# A minibinder against a MarR family regulator

The surface we are looking at combines helices, strands and loops, with charged side chains set among nonpolar patches. It belongs to a MarR family DNA-binding transcriptional regulator from Actinomycetes, and a helical minibinder of 72 residues covers it. All structures and binding effects here come from computation, not experiment.

The target: MNEHVDGQIGAVAALVRSTFLMNAVYSESAREFGLTQQQGQLLCVLMAQPYGMSELGAVLGLAKSSLTGLVDRTERNGLVQRKPDPQDSRAVRVALTRPGAKLAEEFYNETCRRVDKLTSEFAPAERDTLAALLGRIVMDNKVPTVFMEPDQPH

The starting binder: SLTKPQQAAIAIAEQVVKNNPEKLALLRRGTAAAAKIKDEDKRFAMHSELIFAARVDSPEKLRKIVEEIEKQ

Computed backbone of the complex, before any changes:
Amino acid sequence: MNEHVDGQIGAVAALVRSTFLMNAVYSESAREFGLTQQQGQLLCVLMAQPYGMSELGAVLGLAKSSLTGLVDRTERNGLVQRKPDPQDSRAVRVALTRPGAKLAEEFYNETCRRVDKLTSEFAPAERDTLAALLGRIVMDNKVPTVFMEPDQPH
Amino acid sequence: SLTKPQQAAIAIAEQVVKNNPEKLALLRRGTAAAAKIKDEDKRFAMHSELIFAARVDSPEKLRKIVEEIEKQ
């Protein structure tokens, strides 16, 4: 008899493979809004606040030249704008435009809807357990809240 | 009036400065003033400036931004 252990993957494999799933969901959602994945990430990060260029690079994990190109293209699309820092004329601040903020909200809501659907067949207790365990991981590892989730109990 | 995403950004900023009573009071004062601006583009820009000042700048710089918003 062929013995094959089936039906359950370990936590490491589950976490790693989940990043591929999240990336695919995010990228597909971004494409439907006419955005590249990086443009989608840029808009969502800027929903919470404007950023200086160096801080934005750190949050997005992008080298300066890649970030400059991304911001250039996104600004050309009218979705973000550069503003001089009033306290340092050589420093540049990036912020959403009003059309960019509207598009970011729509994209964020659609992406959240798609992610939520991944667990729609889970029992409520299972969804709560998943949120508690993943929540503990992200909080213990100080994952930034810059991506759209306010720290507000409602 | 501010949009729902703008209100969410204010809530995040309030959480960030919750242990600085001077900044928190200034942020709330600036939020109320920004919501009264009639011009949508100006209201949006002032909200953006307010958020940045609250999260990044000193209380002194935040106060100046709030005063500027109130003059709009």

Binder helices 1 and 3 make most of the contacts. Each step makes substitutions in the working design, the best so far, and is compared with it.

## I12→L and E40→K

With I12→L and E40→K, predicted binding is sharply reduced, and the model cannot place the binder reliably. Binder I12 rested against target P150, while binder E40 formed a salt bridge with target R98. Lysine probably repels that arginine, though the leucine may contribute too.

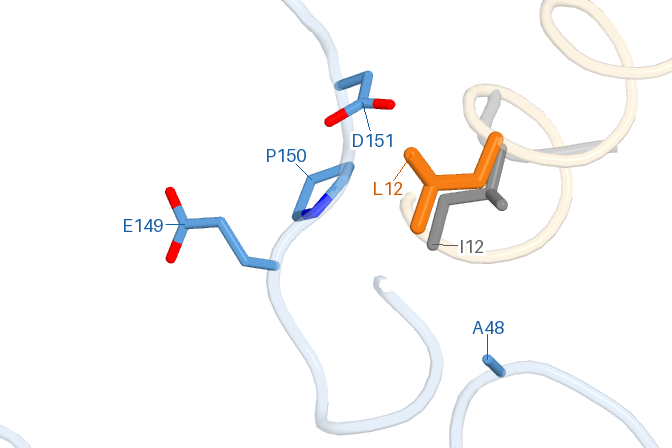
I12→L overlaid on the earlier pose near target P150, with the old side chain gray, the new one orange and target residues blue. These views use one predicted model apiece and draw its polar contacts as dashes; the description keeps to bonds found in a majority of the models.

## F52→W

F52→W, in helix 3, increases predicted affinity. The larger ring keeps phenylalanine's contacts with target P50 and R93 and also reaches Y51, plausibly covering this patch better. Binder R55 trades its hydrogen bond to target Q49 for one to the P50 backbone, and pairs with target E55. This becomes the working design.

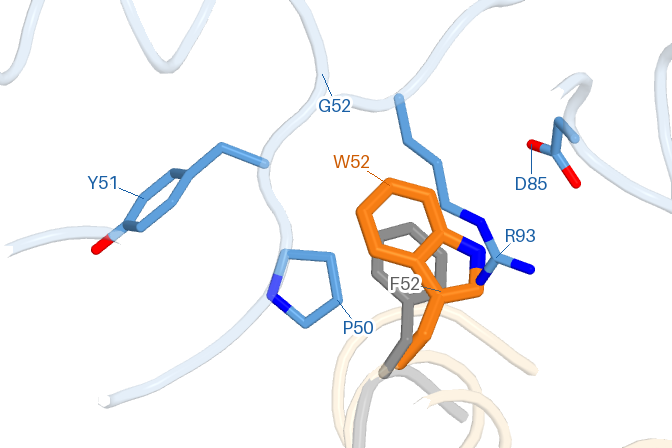
F52→W among target P50, Y51 and R93.

## I51→M

The I51→M variant ranks far lower. Isoleucine in helix 3 lay against target Q49; with flexible methionine, no dependable complex emerges, so the contacts cannot tell us why.

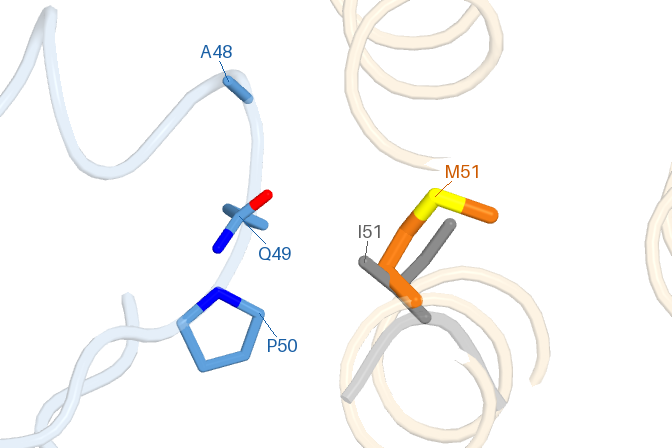
I51→M beside target A48, Q49 and P50.

## A8→L and F44→I

After A8→L and F44→I, the binder is much less likely to bind, by the model, and its placement is uncertain. Binder A8 touched target M148, and binder F44 lay across target L96, T97, R98 and A101. Isoleucine may cover that patch poorly, or leucine may crowd helix 1.

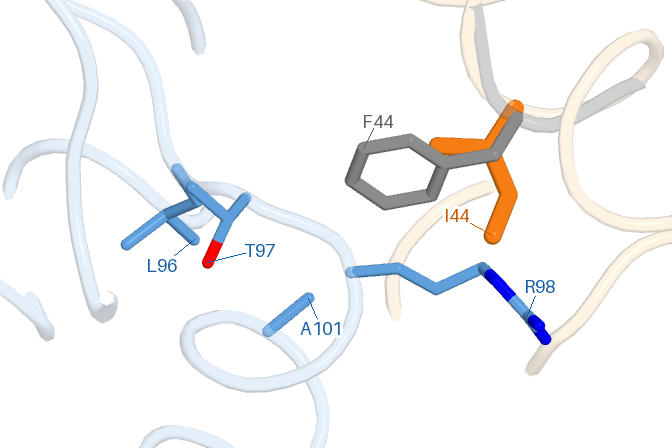
F44→I overlaid on the earlier pose at target L96, T97, R98 and A101.

## I51→N and D57→S

Together, I51→N and D57→S give what is expected to be a much weaker binder, with no settled pose. Asparagine offers less nonpolar surface to target Q49, which may matter. Binder D57, in a loop, only grazed target Q87.

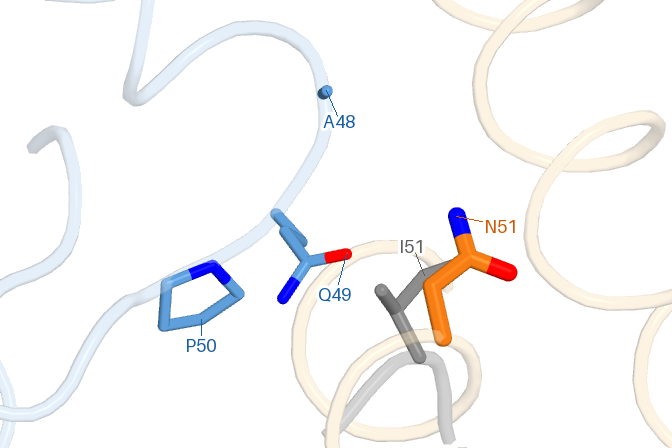
I51→N near target A48, Q49 and P50.

## D41→W and W52→I

Predicted affinity decreases steeply with D41→W and W52→I, and the docking becomes unreliable. The binder gives up both an acid paired with target R98 and the ring against target P50, Y51 and R93. Either loss could be responsible.

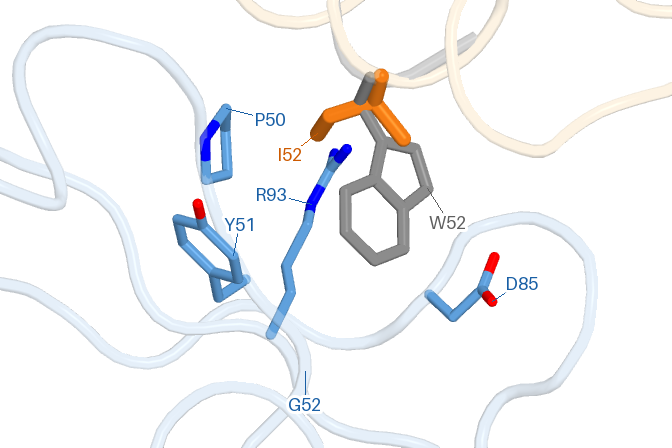
W52→I overlaid on the earlier pose near target P50, Y51 and R93.

## P5→L and E40→D

Combining P5→L with E40→D reduces predicted binding and leaves the pose in doubt. Binder P5 sat against target E105, whose charge leucine cannot complement. Aspartate keeps the charge of binder E40 but may be too short for target R98.

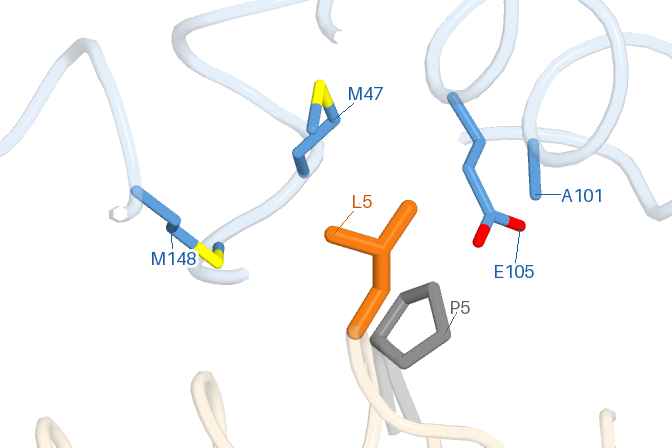
P5→L near target M47, E105 and M148.

## D57→S

On its own, D57→S ranks lower. Serine brushes target Q87 just as aspartate did, but binder R55 loses its hydrogen bond to the target P50 backbone. The effect may therefore be indirect.

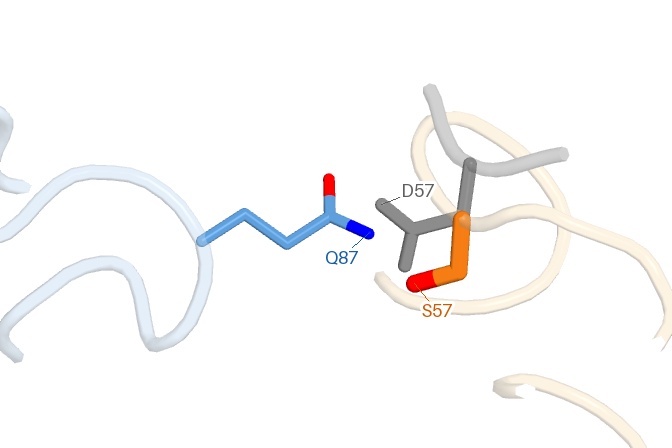
D57→S beside target Q87.

## P5→L and S48→A

With P5→L and S48→A, the design is far less likely to bind, by the model, and has no trustworthy pose. Binder S48 only skimmed target P50 and A95. Leucine again replaces the proline beside target E105, which makes it a suspect, but it is never tested alone.

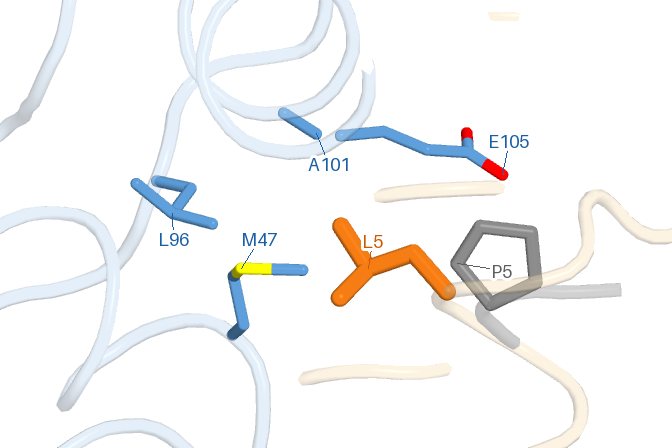
P5→L near target M47, L96, A101 and E105.

## F44→M

F44→M lowers predicted affinity greatly, and the model finds no convincing placement. Methionine is nonpolar too, so the target patch of L96, T97, R98 and A101 seems to need more than that, perhaps a flat, rigid face.

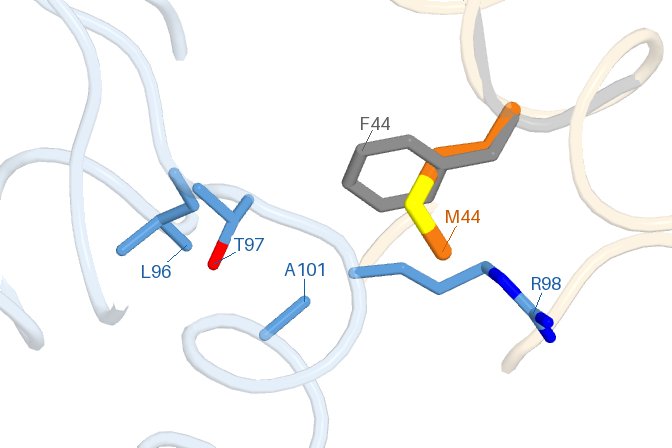
F44→M overlaid on the earlier pose at target L96, T97, R98 and A101.

## A8→D and D41→N

The design with A8→D and D41→N ranks much lower, its pose unresolved. Aspartate brings negative charge beside target M148, in an already acidic loop, while asparagine removes a charge that paired with target R98. Both are plausible costs.

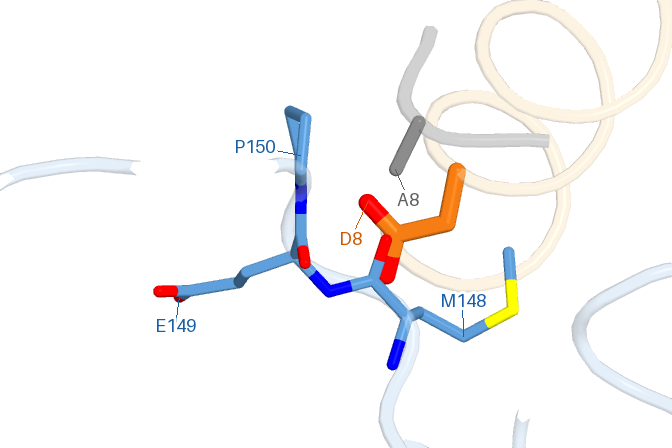
A8→D overlaid on the earlier pose near target M148, E149 and P150.

## P5→T and V16→Q

Predicted binding is improved by P5→T and V16→Q, both in helix 1. Where proline merely touched target E105, threonine hydrogen-bonds to it and also contacts target M148. Valine had no lasting contact, whereas glutamine hydrogen-bonds to target Q49. Either may help, and both are carried forward.

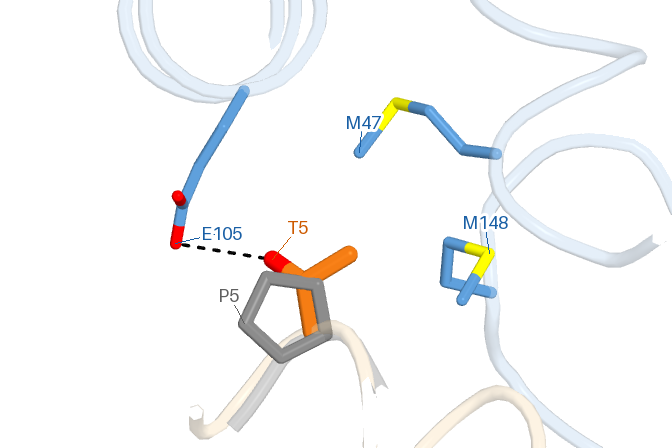
P5→T beside target M47, E105 and M148.

## D41→G and F44→Y

D41→G with F44→Y is expected to make a far weaker binder, and no firm pose remains. Glycine removes a salt bridge to target R98 and may loosen helix 3. Tyrosine keeps the ring but adds a hydroxyl near target L96 to A101; we cannot separate the effects.

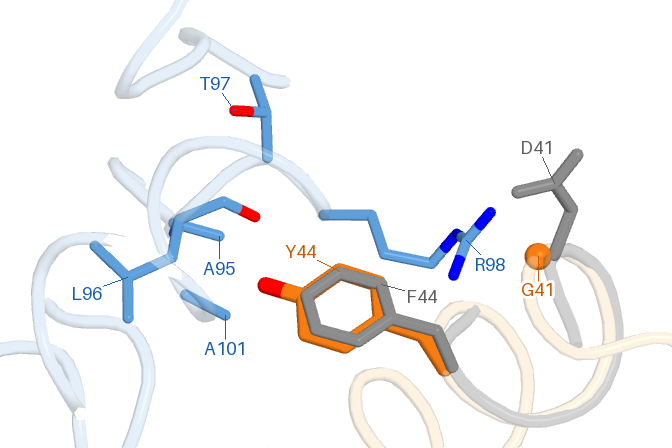
F44→Y and D41→G overlaid on the earlier pose near target L96, T97, R98 and A101.

## F44→W and R55→K

Predicted affinity decreases with F44→W and R55→K. Tryptophan touches the same target residues as phenylalanine. Lysine preserves arginine's contacts and adds a hydrogen bond to target Q49, while binder Q16 loses its own bond to that residue. Such similar contacts leave the decline largely unexplained.

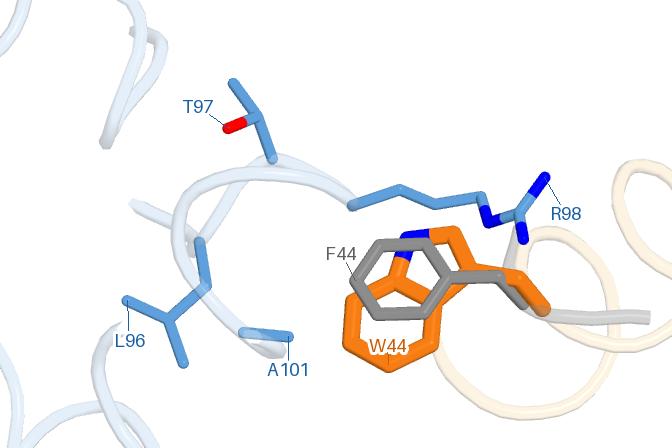
F44→W against target L96, T97, R98 and A101.

## S1→G

S1→G leaves predicted binding essentially unchanged. Neither residue at the binder's tip makes lasting contact with the target, and the working design keeps serine.

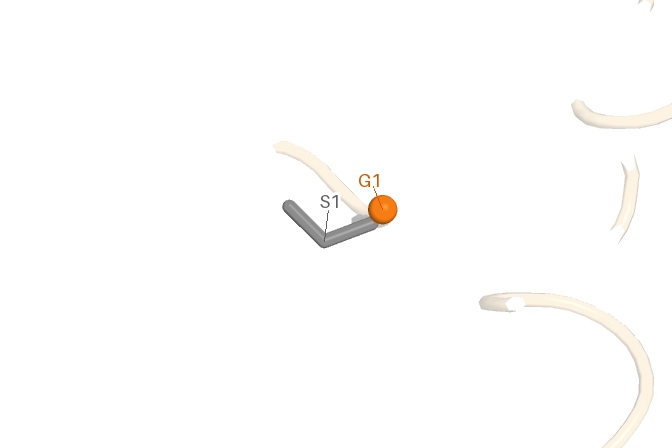
S1→G, with no target residue close enough to be drawn.

## D41→E

With D41→E, the design ranks lower. The salt bridge to target R98 survives, so the contacts do not explain this; perhaps the shorter aspartate holds its charge in a better position.

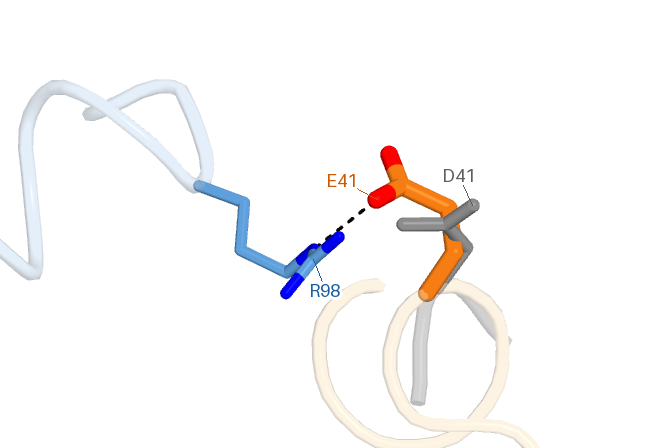
D41→E facing target R98.

## E49→D and K61→G

E49→D and K61→G make the design more likely to bind, by the model. Binder position 49 bridges target K83 and R93 before and after, and position 61, in helix 4, still only grazes target Q87. Binder D57 now sits near the like-charged target D85. Nothing here clearly explains the gain, but both substitutions join the working design.

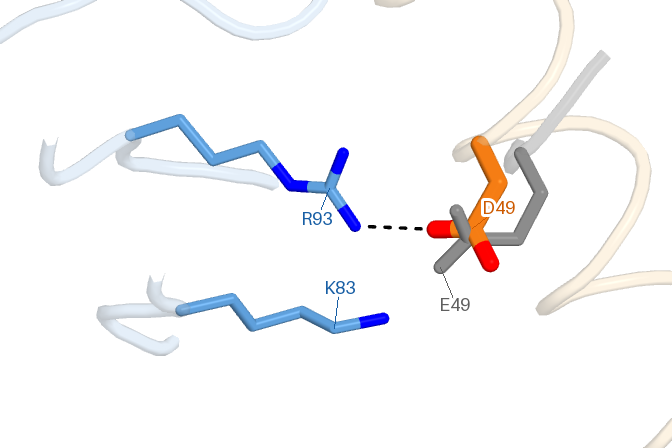
E49→D facing target K83 and R93.

## A8→K and I51→M

With A8→K and I51→M, predicted affinity increases. Where alanine touched target M148, lysine forms a salt bridge with target D151, as binder K4 now does. Methionine keeps contact with target Q49 but loses P50. Binder T5 lies against target M148 and binder W52 reaches target G52, while binder Q16 loses its hydrogen bond.

Since I51→M alone fared badly earlier, lysine is the likelier contributor, although the surrounding design has changed too. Both are carried forward.

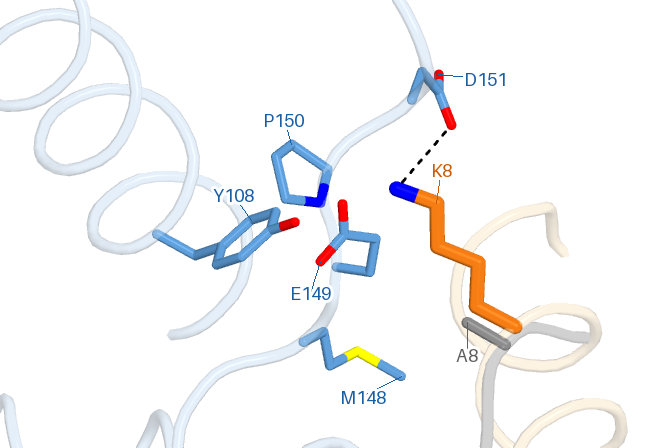
A8→K near target M148, P150 and D151.

## Q16→M and D49→T

Predicted binding is greatly reduced by Q16→M and D49→T. Binder position 16 hardly meets target Q49 either way. Threonine keeps only a hydrogen bond to target R93, where aspartate formed salt bridges with K83 and R93, and binder K4 loses target D151. The missing charge is the likelier cause, though it is not isolated.

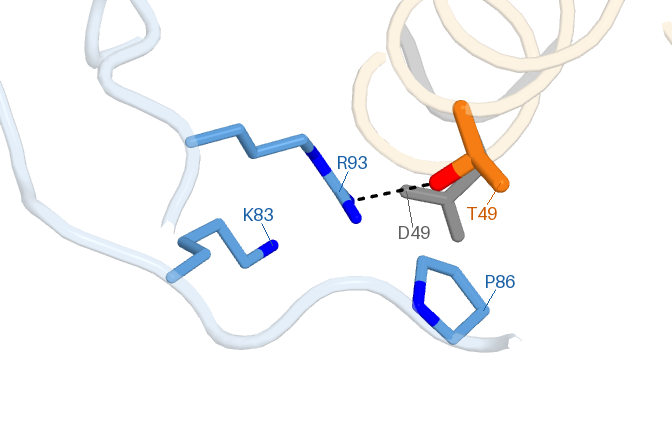
D49→T near target K83, P86 and R93.

## What this target wants

The best design overall carries P5→T, A8→K, V16→Q, E49→D, I51→M, F52→W and K61→G. It ranks far higher than the start, with a confidently modelled interface.

Its sequence: SLTKTQQKAIAIAEQQVKNNPEKLALLRRGTAAAAKIKDEDKRFAMHSDLMWAARVDSPEGLRKIVEEIEKQ

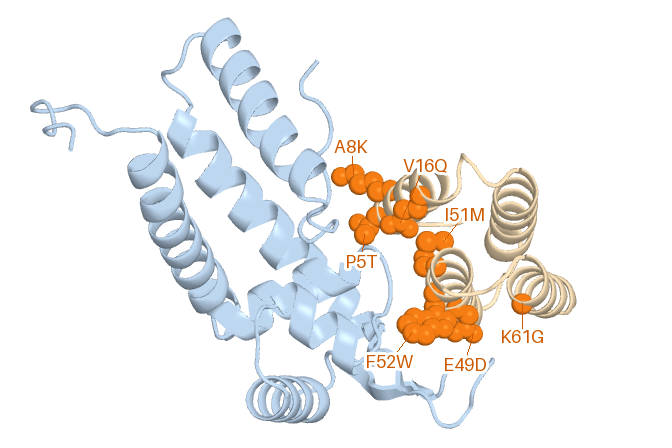
The final complex, with the target pale blue, the binder pale orange and side chains that differ from the start as orange spheres.

The predictions favor aromatic anchors on binder helix 3: phenylalanine at 44 against target L96, T97, R98 and A101, and tryptophan at 52 over target P50, Y51, G52 and R93, with a hydrogen bond to D85.

Around them, they favor complementary charge. Binder E40 and D41 meet target R98, binder D49 meets target K83 and R93, and binder R55 pairs with target E55 while hydrogen-bonding to Q49 and the P50 backbone. On helix 1, the favored design presents K4 and K8 to target D151, and a small hydroxyl side chain, T5, to target E105. Binder position 51 stays nonpolar against target Q49, with methionine acceptable only in the later combination.

The predictions argue against replacing binder F44 or W52 with aliphatic residues, and against neutralizing or reversing the acids at 40, 41 and 49, though much of that evidence comes from paired substitutions. Even D41→E and the peripheral D57→S reduce predicted binding, so neither a conserved charge nor a slight contact makes a substitution safe.